# Shaping a minibinder for a TIGR02444 family protein

The binder covers a mostly helical surface on its target, a TIGR02444 family protein from Gammaproteobacteria. Aromatic and aliphatic side chains lie here among charged ones, beside a short loop. The structures and binding effects described below are all computed, not measured.

Target sequence: MNANANNFWLYSVAFYREPGIAEACLKLQNQHGFDVNLVLFCLWCGLNRELVPVPLLQQALDFSHYWNALGVQPLRDARTMLKSDKRLRSLSSAADINALRESIKGLELKAEQIQQQELQQLAAAHLNHNAQGNSLVDTMQQNLENLCELSGCEWYSAEPQLQLILETASKARAN

Starting binder, 76 residues: GLEELIEMGKAALKALSEAEDDDEEAKEEAASKLSQAISEAYDDGEDSYAELTDELGKVISPESAEYFYHYFRHPD

Co-folded model of the target and the binder:
Amino acid sequence: MNANANNFWLYSVAFYREPGIAEACLKLQNQHGFDVNLVLFCLWCGLNRELVPVPLLQQALDFSHYWNALGVQPLRDARTMLKSDKRLRSLSSAADINALRESIKGLELKAEQIQQQELQQLAAAHLNHNAQGNSLVDTMQQNLENLCELSGCEWYSAEPQLQLILETASKARAN
Amino acid sequence: GLEELIEMGKAALKALSEAEDDDEEAKEEAASKLSQAISEAYDDGEDSYAELTDELGKVISPESAEYFYHYFRHPD
């Protein structure tokens, strides 16, 4: 648990296995417009009781927005078209095309790893690792509320997913 | 059905946990089956995806955890 406080990627991988988390994150992304890597970033920073200052969180948002446009979305679009275009089903290479789709998913994940590496560096350069006195869950919640304010994603509409995520993150910490 | 997808995903995760670090062919085959199970459950609907996620989360190993994260992040 404490080792994951120094490794954002490992934290994300470990957190994602918790019951209900993968589903909640997918709903945040697809139904509520959240960047899941920024949600995880807010939780990860809160693991050390670090409130992310609003200007820093805005920097994280700005970077994430343009990185996703450059490195993530084009790959996602390519693999989506390779799944949906009916002409590809009749090709003799259909199995190889499926293998190509899987390779693109791998590259898409690598692009998200780069996003997390940059966010971790941003935190390392600008956050103190001193506890603020607030509880871990209160800090995580404030980071997420600030993310909603800056991104325009509405807390209320996503509250069931956000509450499950917060409860899960705080319960795992208490153990 | 969903039970078949669950068993396919569990077998894939076990194969990923058991593959030698340098056996890329075994890893690729297992990862492909894991991806297939997850994609089919996702296409079947929200309840199927959720149940598959919960069942596979129970059998994650340190060796398979990143594959789990990979394919549940991008099920389509």

At the start, the binder's fourth helix sets Tyr69 against target Trp9, Ser12, Val13, Tyr16 and Leu109, while binder Arg73 forms a salt bridge with target Glu112. Each trial makes substitutions in the template, meaning the best binder so far.

## Charged side chains and the target's loop

Is p.Asp43Asn/p.Glu46Tyr a good idea or a bad one for binding? Neither, really: predicted binding holds steady, and the template stays. Binder Tyr46 removes a negative charge near target Glu23, rests against target Leu26 and Lys27, and hydrogen-bonds to target Asn30. Binder Asn43, however, gives up a salt bridge to target Lys83, so gain and loss may cancel.

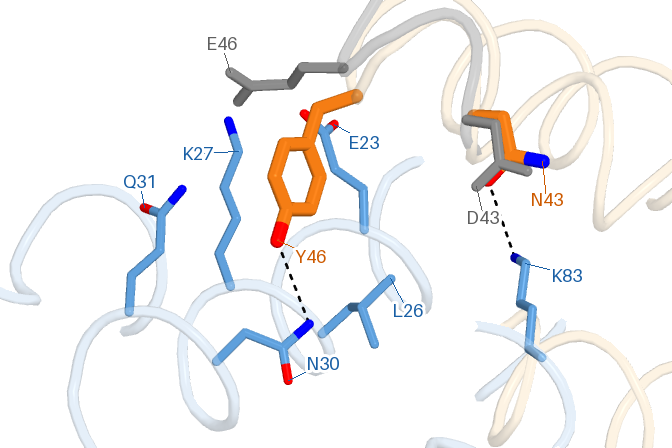
The p.Asp43Asn/p.Glu46Tyr substitutions, with old side chains in gray, new ones in orange, and target residues including Glu23, Leu26 and Lys83 in blue. Throughout, dashed lines are the polar contacts of just the one model drawn; only those that persist from model to model count as bonds in the text.

Does p.Asp54Ser/p.Ile60Val damage binding? It doesn't; modelled binding improves, and both substitutions enter the template. Binder position 54 loses its hydrogen bond to the backbone of target Gly20. In a binder loop, Val60 keeps isoleucine's contact with target Arg17 and adds a hydrogen bond from its own backbone. The smaller side chain may let the loop settle closer, but neither substitution can be credited alone.

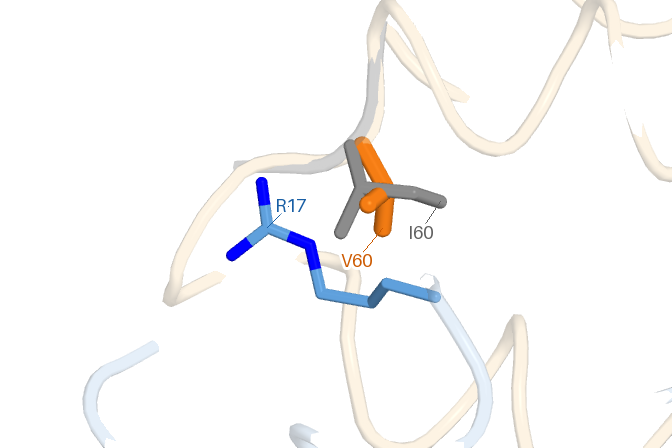
The p.Ile60Val substitution beside target Arg17.

## The fourth helix and its surroundings

Is binding impaired by p.His70Phe? No, it is predicted to be preserved, and the template keeps histidine. Phenylalanine touches target Lys105 and Leu109, as histidine does, and also reaches target Gly106. Meanwhile binder Tyr69 parts from target Leu109, so the new ring may mostly redistribute the packing.

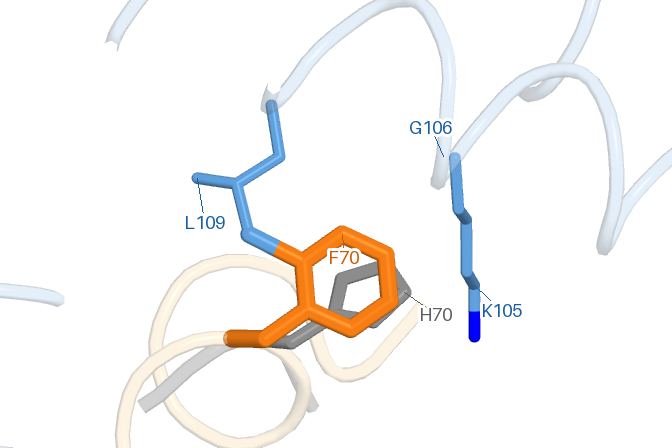
The p.His70Phe substitution with target Lys105, Gly106 and Leu109.

What is the consequence of p.Tyr69Val? Predicted binding is greatly reduced, so tyrosine stays. Valine still meets target Trp9, Val13 and Tyr16 but no longer reaches target Ser12 or Leu109. Hydrogen bonds from binder Glu66 to target Trp9 and from binder Arg73 to target Gln29 also disappear. A short, branched side chain apparently cannot span the surface that the ring covers.

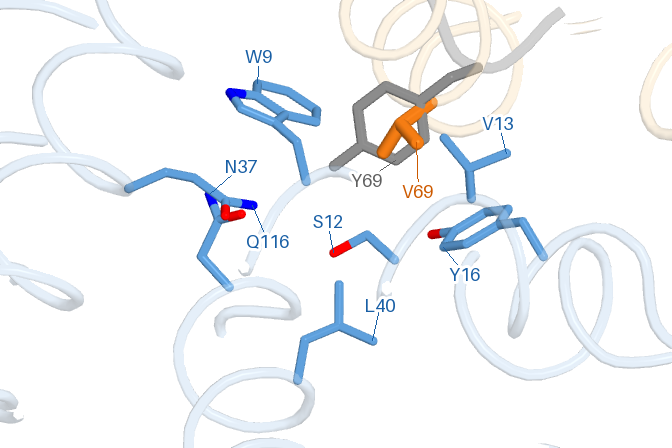
The p.Tyr69Val substitution among target Trp9, Ser12, Val13 and Tyr16.

How would you characterise the outcome of p.His70Leu? Computed binding improves, and leucine joins the template. It adds target Gly106 to histidine's contacts with target Lys105 and Leu109, and binder Tyr71 now leans on that lysine too. Phenylalanine reaches the same residues from position 70 without benefit, so leucine's advantage may lie in how its flexible, nonpolar shape fits this helical face.

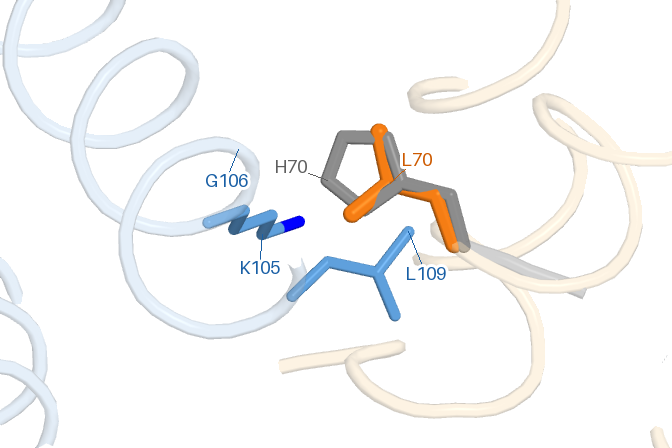
The p.His70Leu substitution with target Lys105, Gly106 and Leu109.

And p.Tyr42Ile, in the second helix: good idea or bad? Bad, by the prediction; binding drops, and the template is unchanged. Tyrosine lies against target Leu26, whereas isoleucine only grazes it. Being hydrophobic is probably not enough when a side chain lacks the reach.

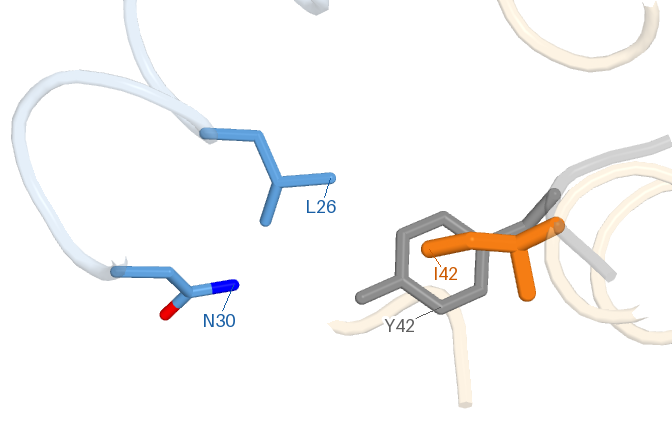
The p.Tyr42Ile substitution near target Leu26 and Asn30.

Does p.Leu70Tyr/p.His74Ser damage binding? It does; predicted binding suffers, and the pair is set aside. Binder Tyr70 gains a hydrogen bond to the backbone of target Gly106 but loses contact with target Lys105. Binder His74 nestles against target Lys105 and Glu108 and hydrogen-bonds to target Glu112, while serine makes only glancing contacts. Either substitution could account for the decline.

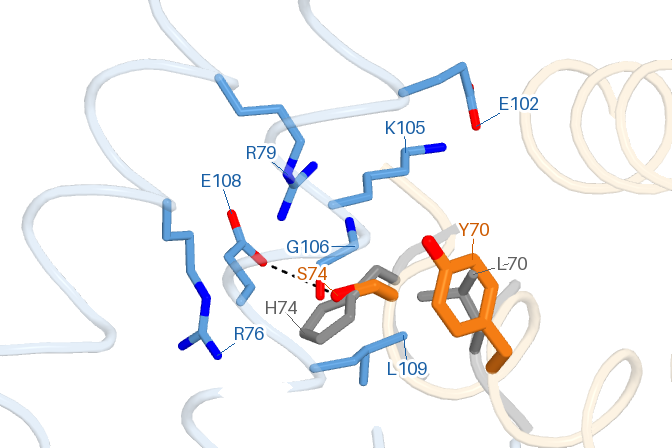
The p.Leu70Tyr/p.His74Ser substitutions with target Lys105, Gly106, Glu108 and Leu109.

Is binding impaired by p.Lys14Glu/p.Ala65Gly? Yes, in the model, so neither is kept. Binder position 14 has no lasting target contact before or after, and position 65 only brushes target Val13 in both forms. Those contacts don't explain the result, though binder His74 does lose its hydrogen bond to target Glu112. Glycine may loosen the fourth helix, or the charge reversal in the first helix may matter.

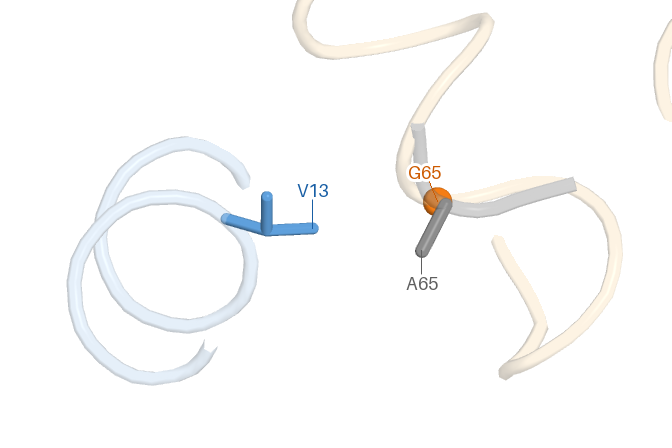
The p.Ala65Gly substitution beside target Val13.

What does p.Tyr69Gln do to binding? It sharply reduces predicted binding, and the template stands. Like valine, glutamine retains target Trp9, Val13 and Tyr16 while losing target Ser12 and Leu109. Binder Arg73 also trades its contacts with target Gln29 and Val36 for a hydrogen bond to target Asn37. With both a polar and a nonpolar replacement falling short, the broad aromatic ring looks important.

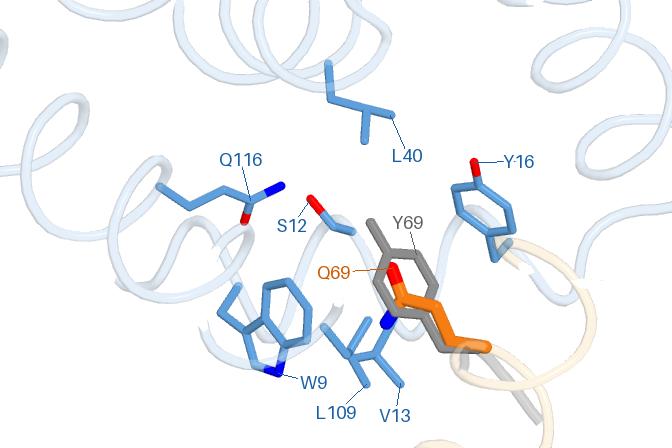
The p.Tyr69Gln substitution among target Trp9, Ser12, Val13, Tyr16 and Leu109.

## Polar contacts across the interface

How does p.Ser54Asn turn out? Computed binding is essentially unchanged, so serine remains. Where serine has no steady partner, asparagine touches target Pro19 and hydrogen-bonds to the backbone of target Gly20. An added hydrogen bond need not pay, perhaps because both partners must give up bonds to water.

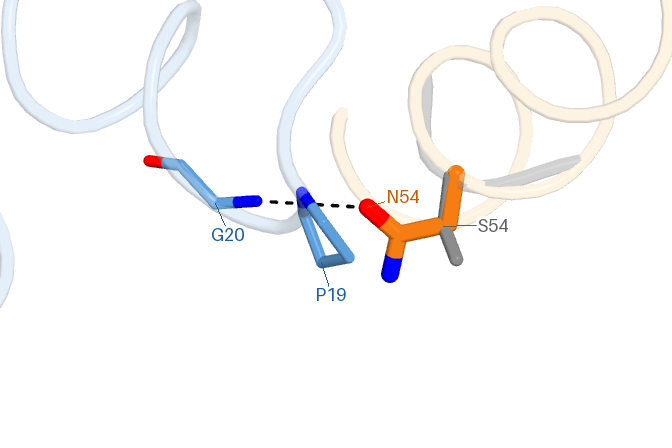
The p.Ser54Asn substitution beside target Pro19 and Gly20.

Is p.Tyr69Arg/p.Arg73Lys a good idea or a bad one? A bad one, as modelled; binding drops steeply, and the pair is discarded. The variant cannot be placed reliably on the target, so its contacts are unknown. It replaces both the ring beside target Trp9 and the arginine linking target Gln29 and Glu112, and their separate costs cannot be told apart.

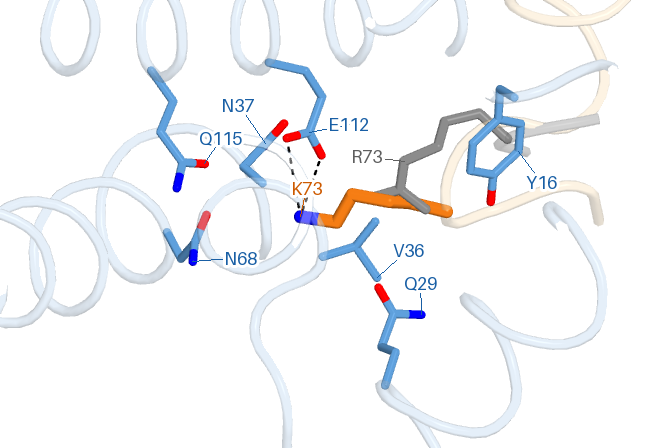
The p.Arg73Lys substitution with target Tyr16, Gln29, Val36 and Glu112.

Does p.Asp43His harm binding? It doesn't; predicted binding is stable, and the template keeps aspartate. In this template, binder Asp43 scarcely reaches target Lys83, whereas histidine hydrogen-bonds to it. Binder Asp76 also switches its salt bridge from target Arg79 to target Lys83, which suggests a reshuffling of polar partners with little net gain.

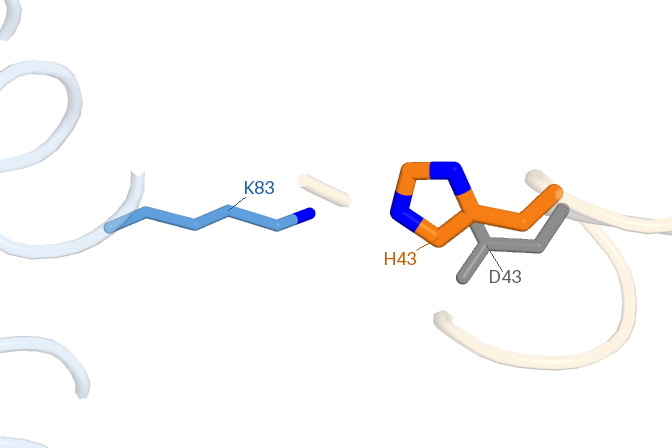
The p.Asp43His substitution beside target Lys83.

Is binding impaired by p.Val60Arg/p.Glu66Ile? Yes, it is expected to weaken, and neither substitution carries forward. Binder Arg60 forms a salt bridge with target Glu18 but, unlike valine, puts a positive charge beside target Arg17. Binder Ile66 still touches target Trp9 but cannot make glutamate's hydrogen bond to it. Repulsion, the missing bond or both may be responsible.

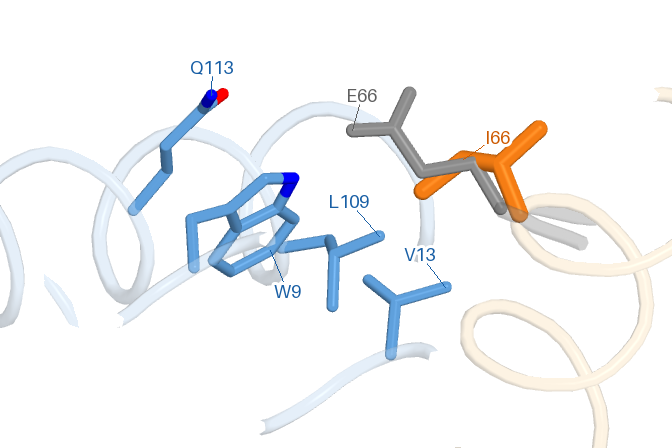
The p.Glu66Ile substitution with target Trp9, Val13, Leu109 and Gln113.

## Around target Tyr16 and Leu26

What is the consequence of p.Phe72Tyr? Modelled binding is reduced, so tyrosine is not adopted. Both rings sit against target Tyr16 and Ala22, and the contacts alone don't explain the difference. The added hydroxyl may crowd the site or be shielded from water without finding a partner.

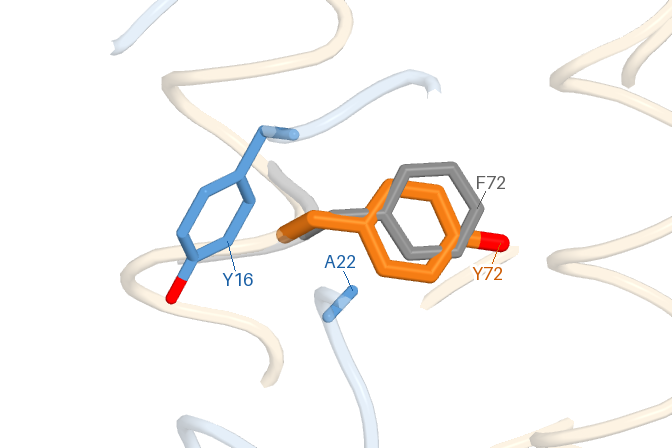
The p.Phe72Tyr substitution beside target Tyr16 and Ala22.

How would you characterise p.Glu66Val/p.Arg73Asn? Predicted binding is severely impaired, and the template stays. Binder Val66 touches target Trp9 without the former hydrogen bond. Binder Asn73 hydrogen-bonds to target Tyr16 but loses arginine's salt bridge to target Glu112 and its contacts with target Gln29 and Val36. Losing that network is a plausible cause, although the pair does not isolate it.

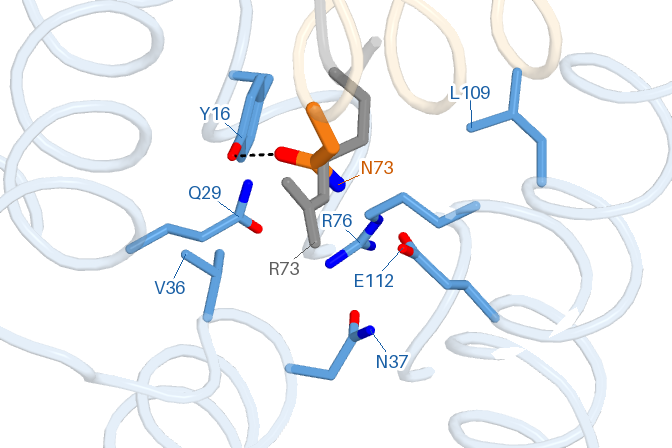
The p.Arg73Asn substitution with target Tyr16, Gln29, Val36 and Glu112.

What about p.Pro75Leu in the binder's tail: good idea or bad? Bad; computed affinity falls a long way, and proline is retained. Leucine keeps the contact with target Leu26 and adds a backbone hydrogen bond to target Arg79. Yet binder Asp76 loses its salt bridge to that arginine, and binder His74 its backbone hydrogen bond to target Lys105. Proline's rigid ring probably holds both neighbours in position.

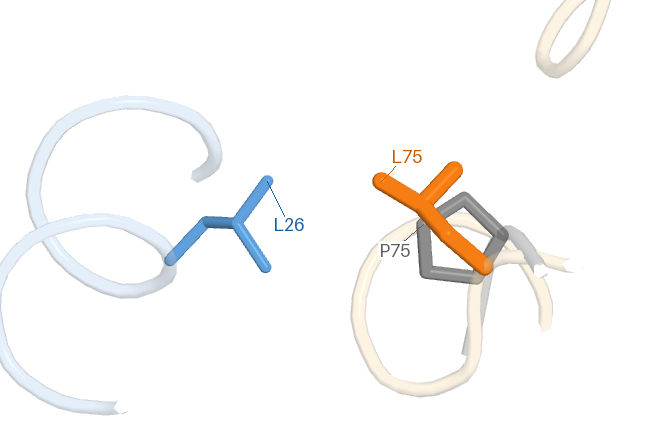
The p.Pro75Leu substitution beside target Leu26.

Does p.Phe72Ala damage binding? It doesn't; predicted binding improves, and alanine enters the template. It keeps contact with target Tyr16 and gives up target Ala22. In the binder's third helix, Ala50, Thr53 and Ser54 now meet target Glu23, Ala22 and Pro19, respectively. Removing bulk may let that helix settle onto the target, which also fits the poorer result with the larger tyrosine.

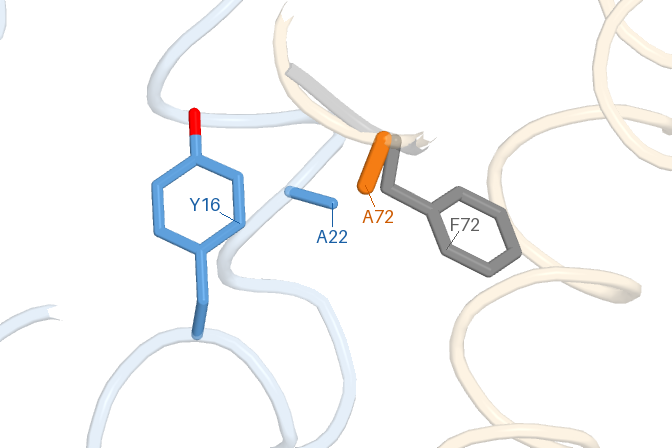
The p.Phe72Ala substitution beside target Tyr16 and Ala22.

Is binding impaired by p.Tyr69Thr/p.Arg73Ala? Yes, the model has it weakening, so the pair is not kept. Each smaller side chain retains only target Tyr16. The ring's wider packing is gone, as are arginine's bonds to target Gln29 and Glu112, and both losses may contribute.

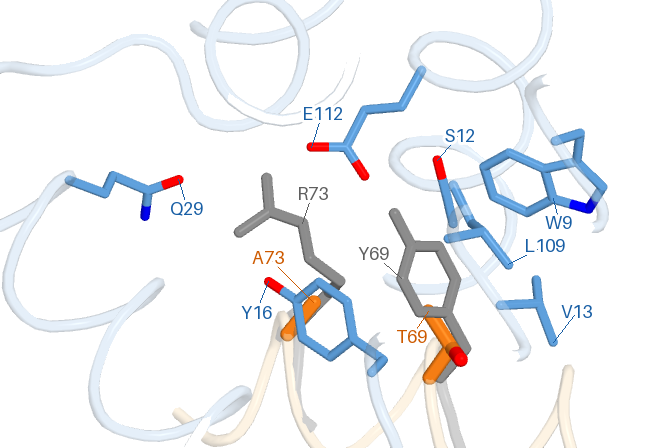
The p.Tyr69Thr/p.Arg73Ala substitutions with target Trp9, Tyr16, Gln29, Leu109 and Glu112.

## The whole interface

The best design in this series carries p.Asp54Ser/p.Ile60Val/p.His70Leu/p.Phe72Ala. It is predicted to bind far better than the start, and its interface is modelled with confidence.

Its sequence: GLEELIEMGKAALKALSEAEDDDEEAKEEAASKLSQAISEAYDDGEDSYAELTSELGKVVSPESAEYFYLYARHPD

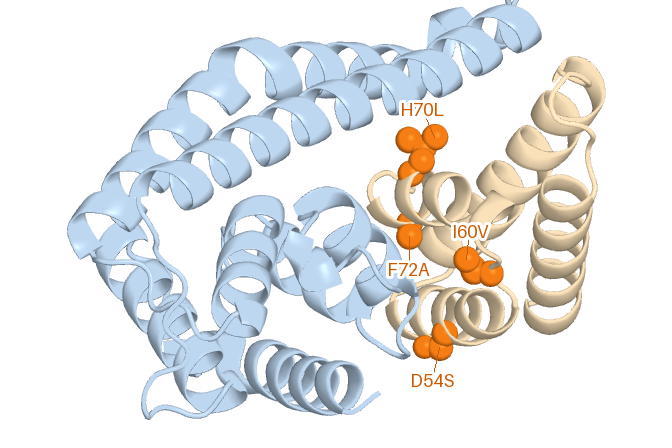
The final complex, with the target in pale blue, the binder in pale orange, and side chains that differ from the start as orange spheres.

So what does this target want from a binder? The predictions favor an interface carried by the fourth helix and tail. Binder Tyr69 supplies a broad ring for the patch around target Trp9, Val13 and Tyr16, while binder Pro75 and, from the second helix, Tyr42 cover target Leu26. They also favor keeping binder Arg73 and His74 as polar partners for target Glu112, and binder Glu66 for target Trp9, though that evidence comes only from paired substitutions.

Around these anchors, fit appears to count for more than size. The predictions favor nonpolar leucine at binder position 70, small alanine at 72, and Ser54 together with Val60, while extra hydrogen bonds from positions 43 and 54 bring no clear gain. They argue against removing the ring at 69, shortening 42 to isoleucine, placing a bulky ring at 72 or trading the proline at 75 for leucine. Less certainly, they also disfavor glycine at 65 and a positive charge beside target Arg17.